User: What is the target?

Model: It is a protein annotated as an amniote superoxide dismutase, paired here with an 84-residue, three-helix minibinder. Structures and binding changes alike are computational predictions, not observations.

User: Here is the target: MVQVTDVEKANIQSIWSKMMENLEKNGIDIFTRLFREYPETKKYFKNIPLEGNLQEDPLLRSHGRRVMVALNRIIQNLDNWKQVCKILNPLAEKHKIIHSVDVENFQFMLKCVGDVCQDYLGPCYTPEIAESFQKLQSSLYDQVVITYLHSGSD

And the starting binder: QNNLSRAQMTRIMDKYEDIFIIMEEKYDEYLEEAVENGEIGKEAFKEALKELEEAMRQYFEENGESEEDLEEFIELFMSAMTNI

A model of the two together, with the target as the first chain:
């Protein structure tokens, strides 16, 4: 069970509400950074023409939006970890079973989310808030790992 | 495979963004239900996409949208869902 404090939840929710004010740009920036820092992840995005201006790609915009909305649903439910798992576990299972995505790519993506928060929010992304977000990232990744160990074991 | 140009994808997304988002939400709901029911596997995901295609066809027909727009919308949606 996640052990974030009420202060940490408020920190996370406050910062994430700001990220959602520009969810399209922030969503695209997560994947632009992911592809730049972890270029091996590009292989999972075969239907997106990754050359050229990614900021104008409708498929990347759609995928970035879906990530931002999923994280927003999770962050709105931090008081109910069971609900977090209901949102997160189907996503993890789809990535493992349908797309054969290696589990560490979730960790790469979550790191990129934090980096985009830093870039977008600048001084508003204080060290205290960053630590709160990192605790959430670690808890989400641990749950994805658990789901991966269970999924496909038949 | 995505057979749409970037210009076609942009036009469809700009025109139909609200329904595109609704269909994305329905897809997520189907997946959440399938996992809760223990229906895990490629066939469950394919069936969800097939049911959504039928819903998209019905929506476009009921609203008098063009067949060309429907086919491009379906292609765009399927490409978006199969990239992940």
């Amino acid at each position: 069970m996640v052990q974030v404090t009420d202060v940490e939840k408020a920190n996370i929710q406050s910062i994430w509400s700001k990220m959602m004010e520009n969810l399209e740009k922030n969503g695209i920036d997560i994947f632009t950074r992911l592809f730049r820092e972890y270029p091996e992840t590009k292989k999972y995005f075969k239907n997106i023409p990754l050359e050229g201006n990614l900021q104008e790609d409708p498929l990347l915009r759609s995928h970035g939006r879906r990530v931002m909305v999923a994280l927003n649903r999770i962050i709105q439910n931090l008081d109910n970890w069971k609900q977090v798992c209901k949102i997160l576990n189907p996503l993890a299972e789809k990535h493992k079973i349908i797309h054969s995505v290696d589990v560490e790519n979730f960790q790469f993506m979550l790191k990129c989310v934090g980096d985009v928060c830093q870039d977008y929010l600048g001084p508003c992304y204080t060290p205290e808030i960053a630590e709160s977000f990192q605790k959430l990232q670690s808890s989400l990744y641990d749950q994805v790992v658990i789901t991966y160990l269970h999924s496909g074991s038949d | 495979q995505n057979n749409l140009s970037r210009a076609q994808m942009t036009r469809i997304m700009d025109k139909y963004e609200d329904i595109f988002i609704i269909m994305e939400e329905k897809y997520d709901e189907y997946l959440e239900e399938a996992v809760e029911n223990g229906e895990i596997g490629k066939e469950a995901f394919k069936e969800a996409l097939k049911e959504l295609e039928e819903a998209m066809r019905q929506y476009f027909e009921e609203n008098g949208e063009s067949e060309e727009d429907l086919e491009e919308f379906i292609e765009l949606f399927m490409s978006a869902m199969t990239n992940i």

Where do they meet?

Model: Mostly along target helices, where nonpolar Pro58, Leu59, Pro90 and Ile98 lie among basic Arg61, Arg65, Arg66, Arg73, Lys86 and Lys94. The binder's first helix spans this surface, and its tail reaches the target loop around Asn47.

User: Taking that binder as the baseline, what does Met13Ile/Glu36Ala/Asn83Gly do?

Model: It ranks worse. Ile13 still touches target Pro58, but Ala36 loses the salt bridge to target Lys86, and Gly83 gives up packing and a hydrogen bond at the Asn47 loop. Either loss could matter.

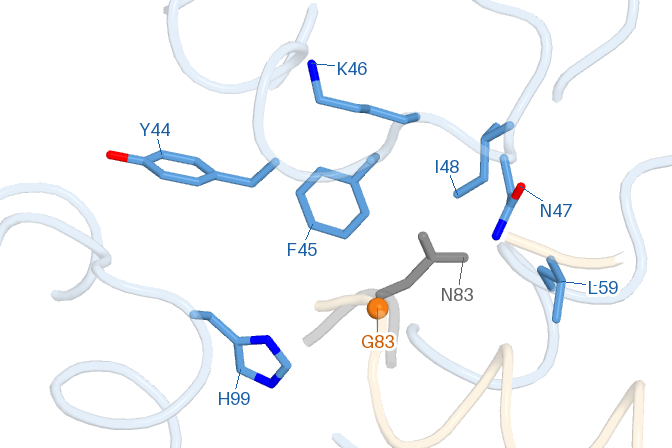
Asn83Gly near target Phe45, Asn47 and Ile48, with the old side chain gray, the new orange and the target blue. These views use one predicted model apiece and draw its polar contacts as dashes; a bond that most other predictions lack is treated as absent in the text.

User: And Val35Tyr/Asn83Ser?

Model: Predicted binding is improved, making this the baseline. In helix 1, Val35 touched only target Pro90, whereas the larger tyrosine also reaches Asn89 and Glu93. Ser83 retains only target Asn47, so the ring is the likelier contributor, though neither swap is isolated.

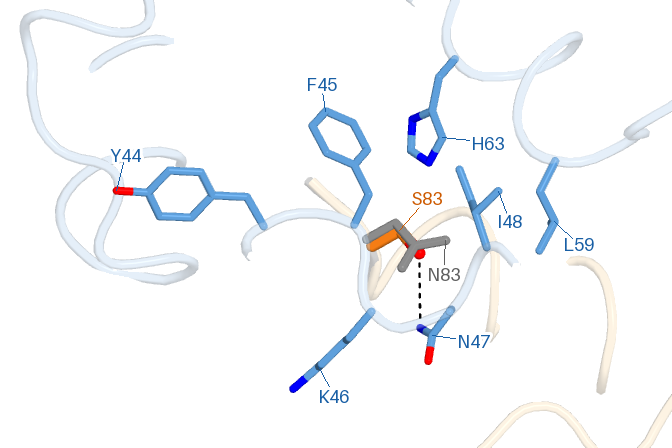
Asn83Ser beside target Phe45, Asn47 and Ile48.

User: What about Arg6Tyr/Tyr35Leu?

Model: The pair is predicted to be deleterious. Tyr6, in helix 1, hydrogen-bonds to the backbone of target Asp57 but cannot replace arginine's salt bridge, and Leu35 no longer reaches target Glu93.

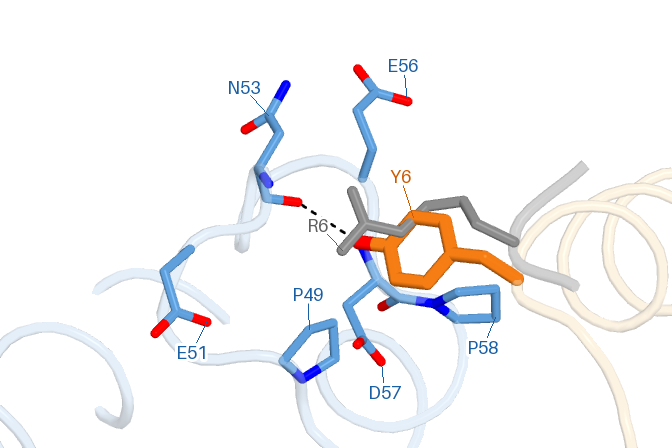
Arg6Tyr near target Asn53, Glu56 and Asp57.

User: Arg6His/Phe20Asp/Gly41Leu?

Model: This ranks far worse, with no reliable placement of the binder, so contacts cannot explain it. Losing arginine's charge, removing a helix 1 aromatic or restricting a loop glycine could each contribute.

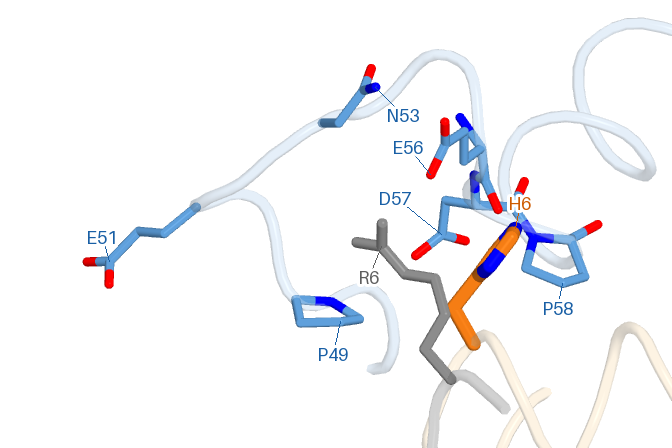
Arg6His, overlaid on the earlier design's pose, near target Asn53 and Asp57.

User: How does Glu24Asp/Lys42Asp/Ile84Lys fare?

Model: Predicted binding is greatly reduced. Asp24 pairs with target Arg65 and Arg66 but loses Ser62, while Asp42, in helix 2, only grazes target Ile98. Terminal Lys84 leaves target Phe45 and His95 for His99, suggesting that a charge suits isoleucine's niche poorly.

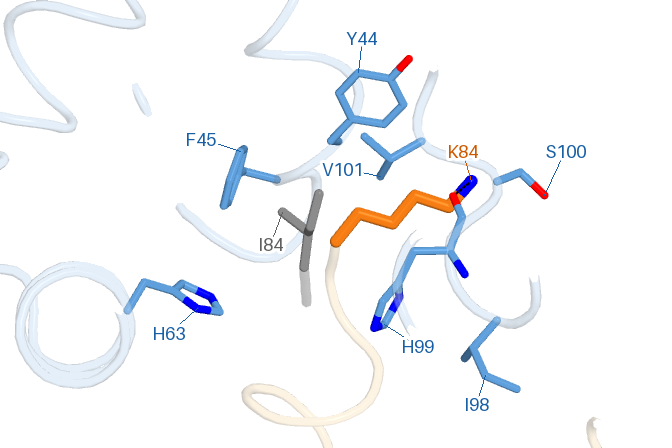
Ile84Lys near target Phe45, His63 and His99.

User: Gln1Trp/Thr10Ile/Glu36Phe?

Model: These are predicted to be neutral. Trp1 settles against target Lys46 and Asn47, Ile10 against Pro58, and Phe36 against Lys86 and Pro90. Binder Lys42 loses target Ile98, and the added packing brings no net gain.

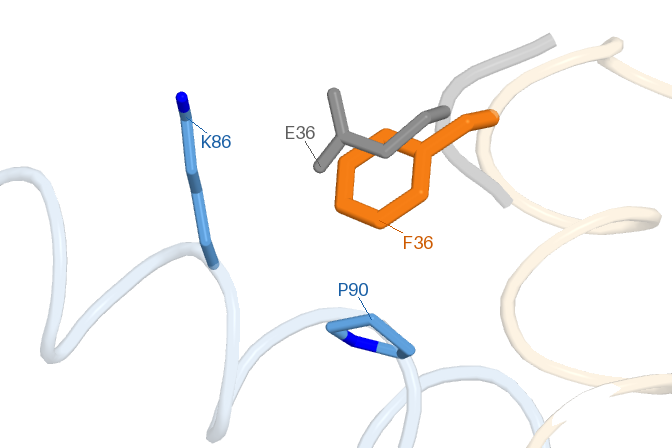
Glu36Phe beside target Lys86 and Pro90.

User: What about Arg6Lys alone?

Model: Predicted binding is essentially unchanged. Lysine keeps the hydrogen bond to the target's Asn53 backbone and trades Asp57 for packing on Glu56, so that salt bridge appears dispensable here.

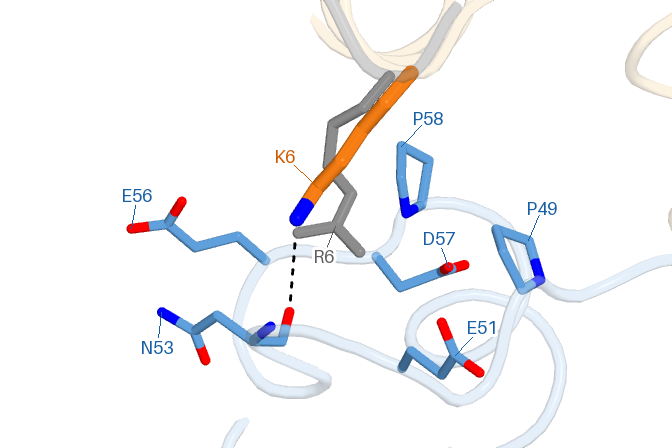
Arg6Lys near target Asn53, Glu56 and Asp57.

User: Phe20Trp/Glu32Asp/Ser83Lys?

Model: The variant ranks worse. Trp20 gains target Leu59 and a hydrogen bond to Ser62, and Asp32 still pairs with target Arg73. However, Lys83 slips from target Asn47 and binder Thr82 loses its hydrogen bond there, perhaps outweighing the gains.

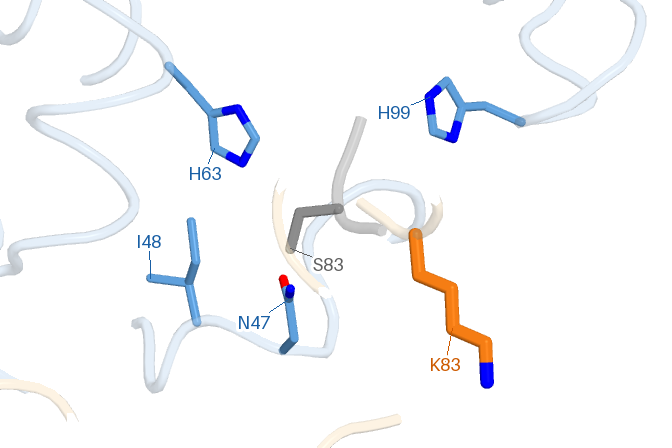
Ser83Lys near target Asn47, His63 and His99.

User: Phe20Ile/Leu31Met/Glu36Leu?

Model: It ranks about level with the baseline. Ile20, like phenylalanine, hardly meets the target. In helix 1, Met31 leaves target Lys94, which binder Tyr27 picks up, and Leu36 rests on target Lys86.

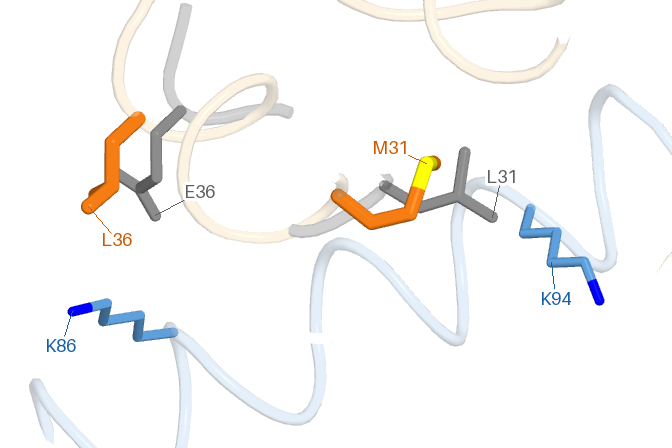
Leu31Met and Glu36Leu with target Lys86 and Lys94.

User: Glu24Asp/Glu36Asp/Ser79Asp?

Model: Together they are predicted to destabilize the complex. Asp36 pairs with target Lys86, but the shorter Asp24 keeps Arg66 while losing Ser62 and Arg65. In helix 3, Asp79 hydrogen-bonds to target Asn47 and leaves Leu59. Acid placement seems to matter beyond charge alone.

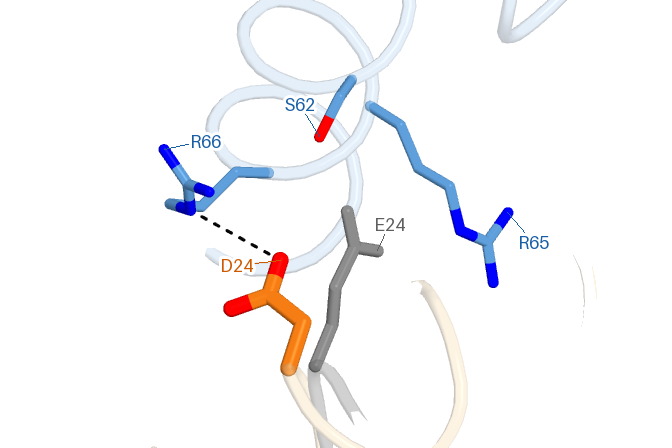
Glu24Asp facing target Ser62, Arg65 and Arg66.

User: Phe20Glu/Glu36Lys/Met81Lys?

Model: This is predicted to be strongly deleterious. Glu20 hydrogen-bonds to target Ser62, but Lys36 finds no lasting partner. In helix 3, methionine's packing against target Arg66 gives way to a nearby positive charge, probably repulsive.

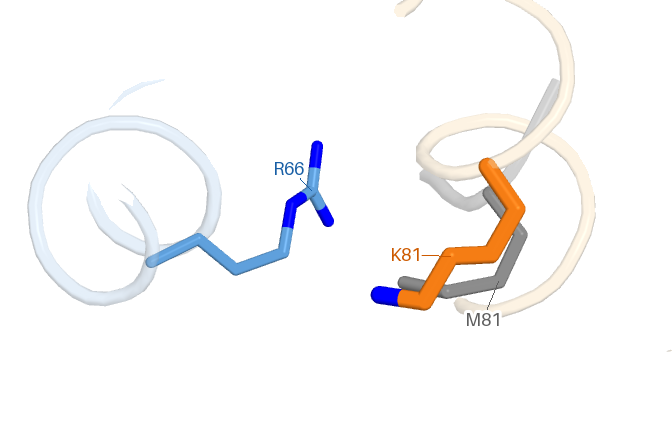
Met81Lys beside target Arg66.

User: Glu17Asp/Glu24Trp/Tyr35His?

Model: Predicted binding is reduced. Asp17 moves its charge away from the target's Glu24, but binder Trp24 forfeits the Ser62 hydrogen bond and Arg65 salt bridge. The smaller His35 retains only target Pro90.

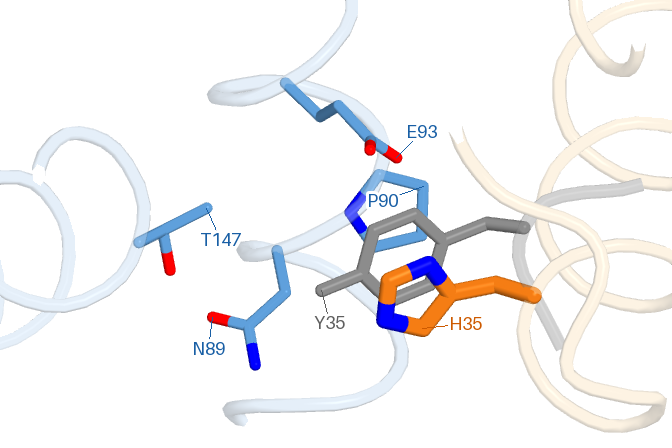
Tyr35His near target Asn89, Pro90 and Glu93.

User: Asp14Glu/Leu76Lys/Ala80Ile?

Model: It ranks far worse. Glu14, in helix 1, loses aspartate's salt bridge to target Arg61. In helix 3, charged Lys76 abandons nonpolar target Leu59. Ile80 does touch Leu59, though its bulk might shift the binder, whose Arg6 and Met9 also lose contacts.

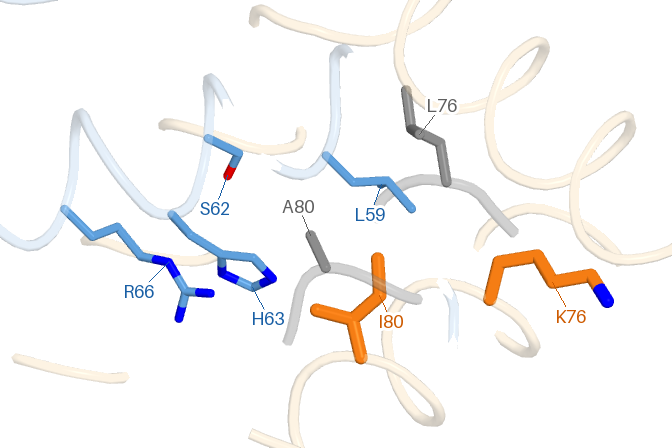
Ala80Ile and Leu76Lys near target Leu59, Ser62 and His63.

User: And Leu31Met by itself?

Model: It is predicted to be beneficial and becomes the baseline. Methionine leaves target Lys94 and only brushes Pro90, while binder Tyr27, Phe45 and the Met81 backbone engage Lys94. The flexible side chain may let its neighbors settle, a benefit possibly masked by its earlier companion swaps.

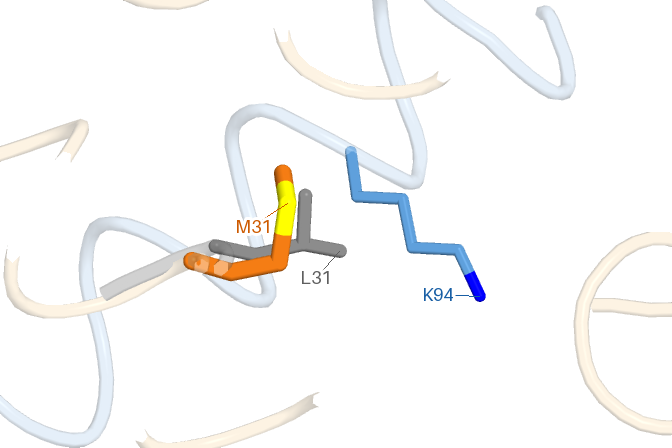
Leu31Met near target Lys94.

User: Arg6Lys/Met13Leu/Phe20Tyr?

Model: These are predicted to stabilize the complex, and all carry forward. Lys6 pairs with target Asp57, hydrogen-bonds to the Glu51 backbone instead of Asn53, and touches Pro58. Leu13 adds target Arg61 to Pro58, and Tyr20 hydrogen-bonds to target Ser62, which phenylalanine cannot do. Arg6Lys alone was neutral on an earlier baseline, so the credit remains unassigned.

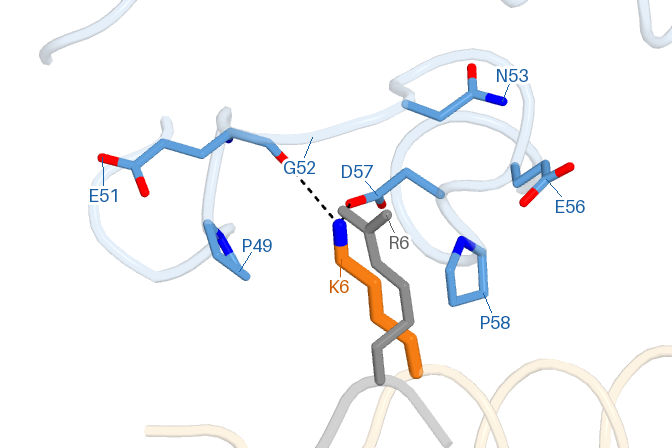
Arg6Lys near target Glu51, Asp57 and Pro58.

User: Gly41Ser?

Model: The swap is predicted to be neutral. This loop position loses its backbone hydrogen bond to target Glu93, while binder Ile40 gains target Ile97 and Ile98, perhaps compensating.

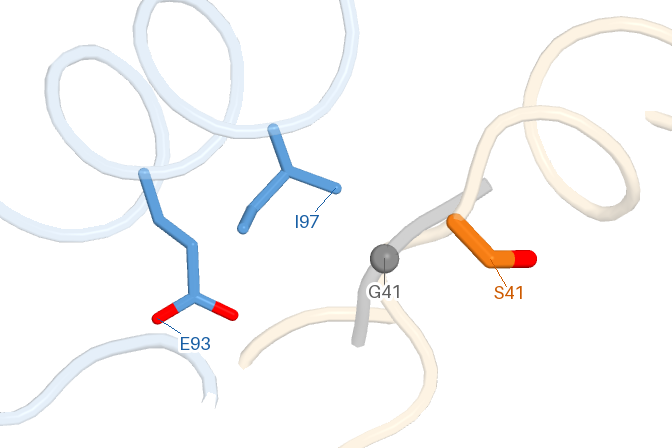
Gly41Ser near target Glu93 and Ile97.

User: Leu76Phe?

Model: Predicted binding barely changes. The ring lies against target Pro58 and Leu59, where leucine now has little contact, but binder Leu13 loses Pro58, suggesting an even trade.

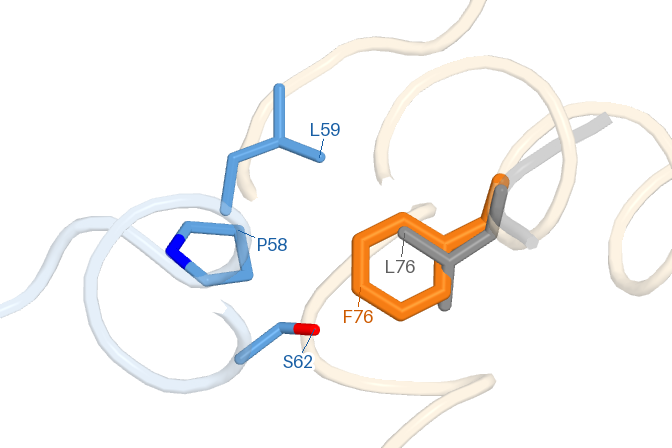
Leu76Phe near target Pro58, Leu59 and Ser62.

User: Which design comes out best overall?

Model: The one carrying Arg6Lys/Met13Leu/Phe20Tyr/Leu31Met/Val35Tyr/Asn83Ser, which ranks far better than the start and has a confidently predicted interface.

Its sequence is: QNNLSKAQMTRILDKYEDIYIIMEEKYDEYMEEAYENGEIGKEAFKEALKELEEAMRQYFEENGESEEDLEEFIELFMSAMTSI

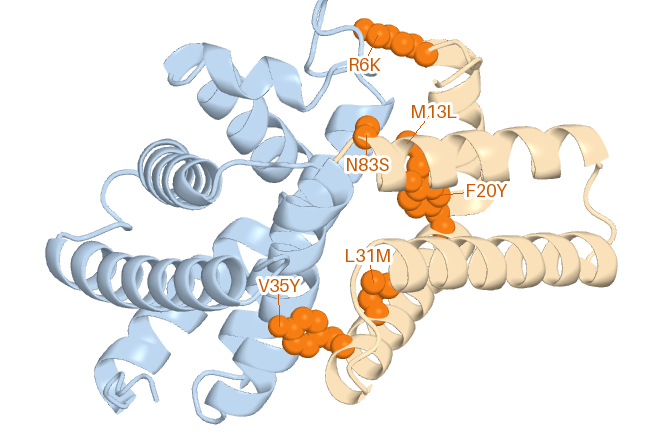
The whole final complex, with the target pale blue, the binder pale orange and the changed side chains as orange spheres.

User: So what does this target want from a binder?

Model: The predictions favor acids at binder positions 14, 17, 24, 28 and 32, facing target Arg61, Arg65, Arg66 and Arg73, with aspartate retained at 14 and glutamate at 24. They favor nonpolar residues at 9 and 13 over target Pro58, at 45 against Ile98, at 81 against Arg66 and at 84 near Phe45 and His95. Position 6 suits a long basic side chain near target Asp57, and 83 accommodates a small polar one.

The best design also has tyrosine at 35 across target Asn89, Pro90 and Glu93, and at 20 by Ser62, although other variants with a Ser62 hydrogen bond from position 20 rank worse. Methionine at 31 is the only swap predicted to help on its own.

Most warnings come from combined swaps and are therefore tentative: avoid lysine at 76, 81 and 84, smaller replacements for Tyr35, and shortening or removing the acid at 24. Extra packing alone does not reliably improve predicted binding.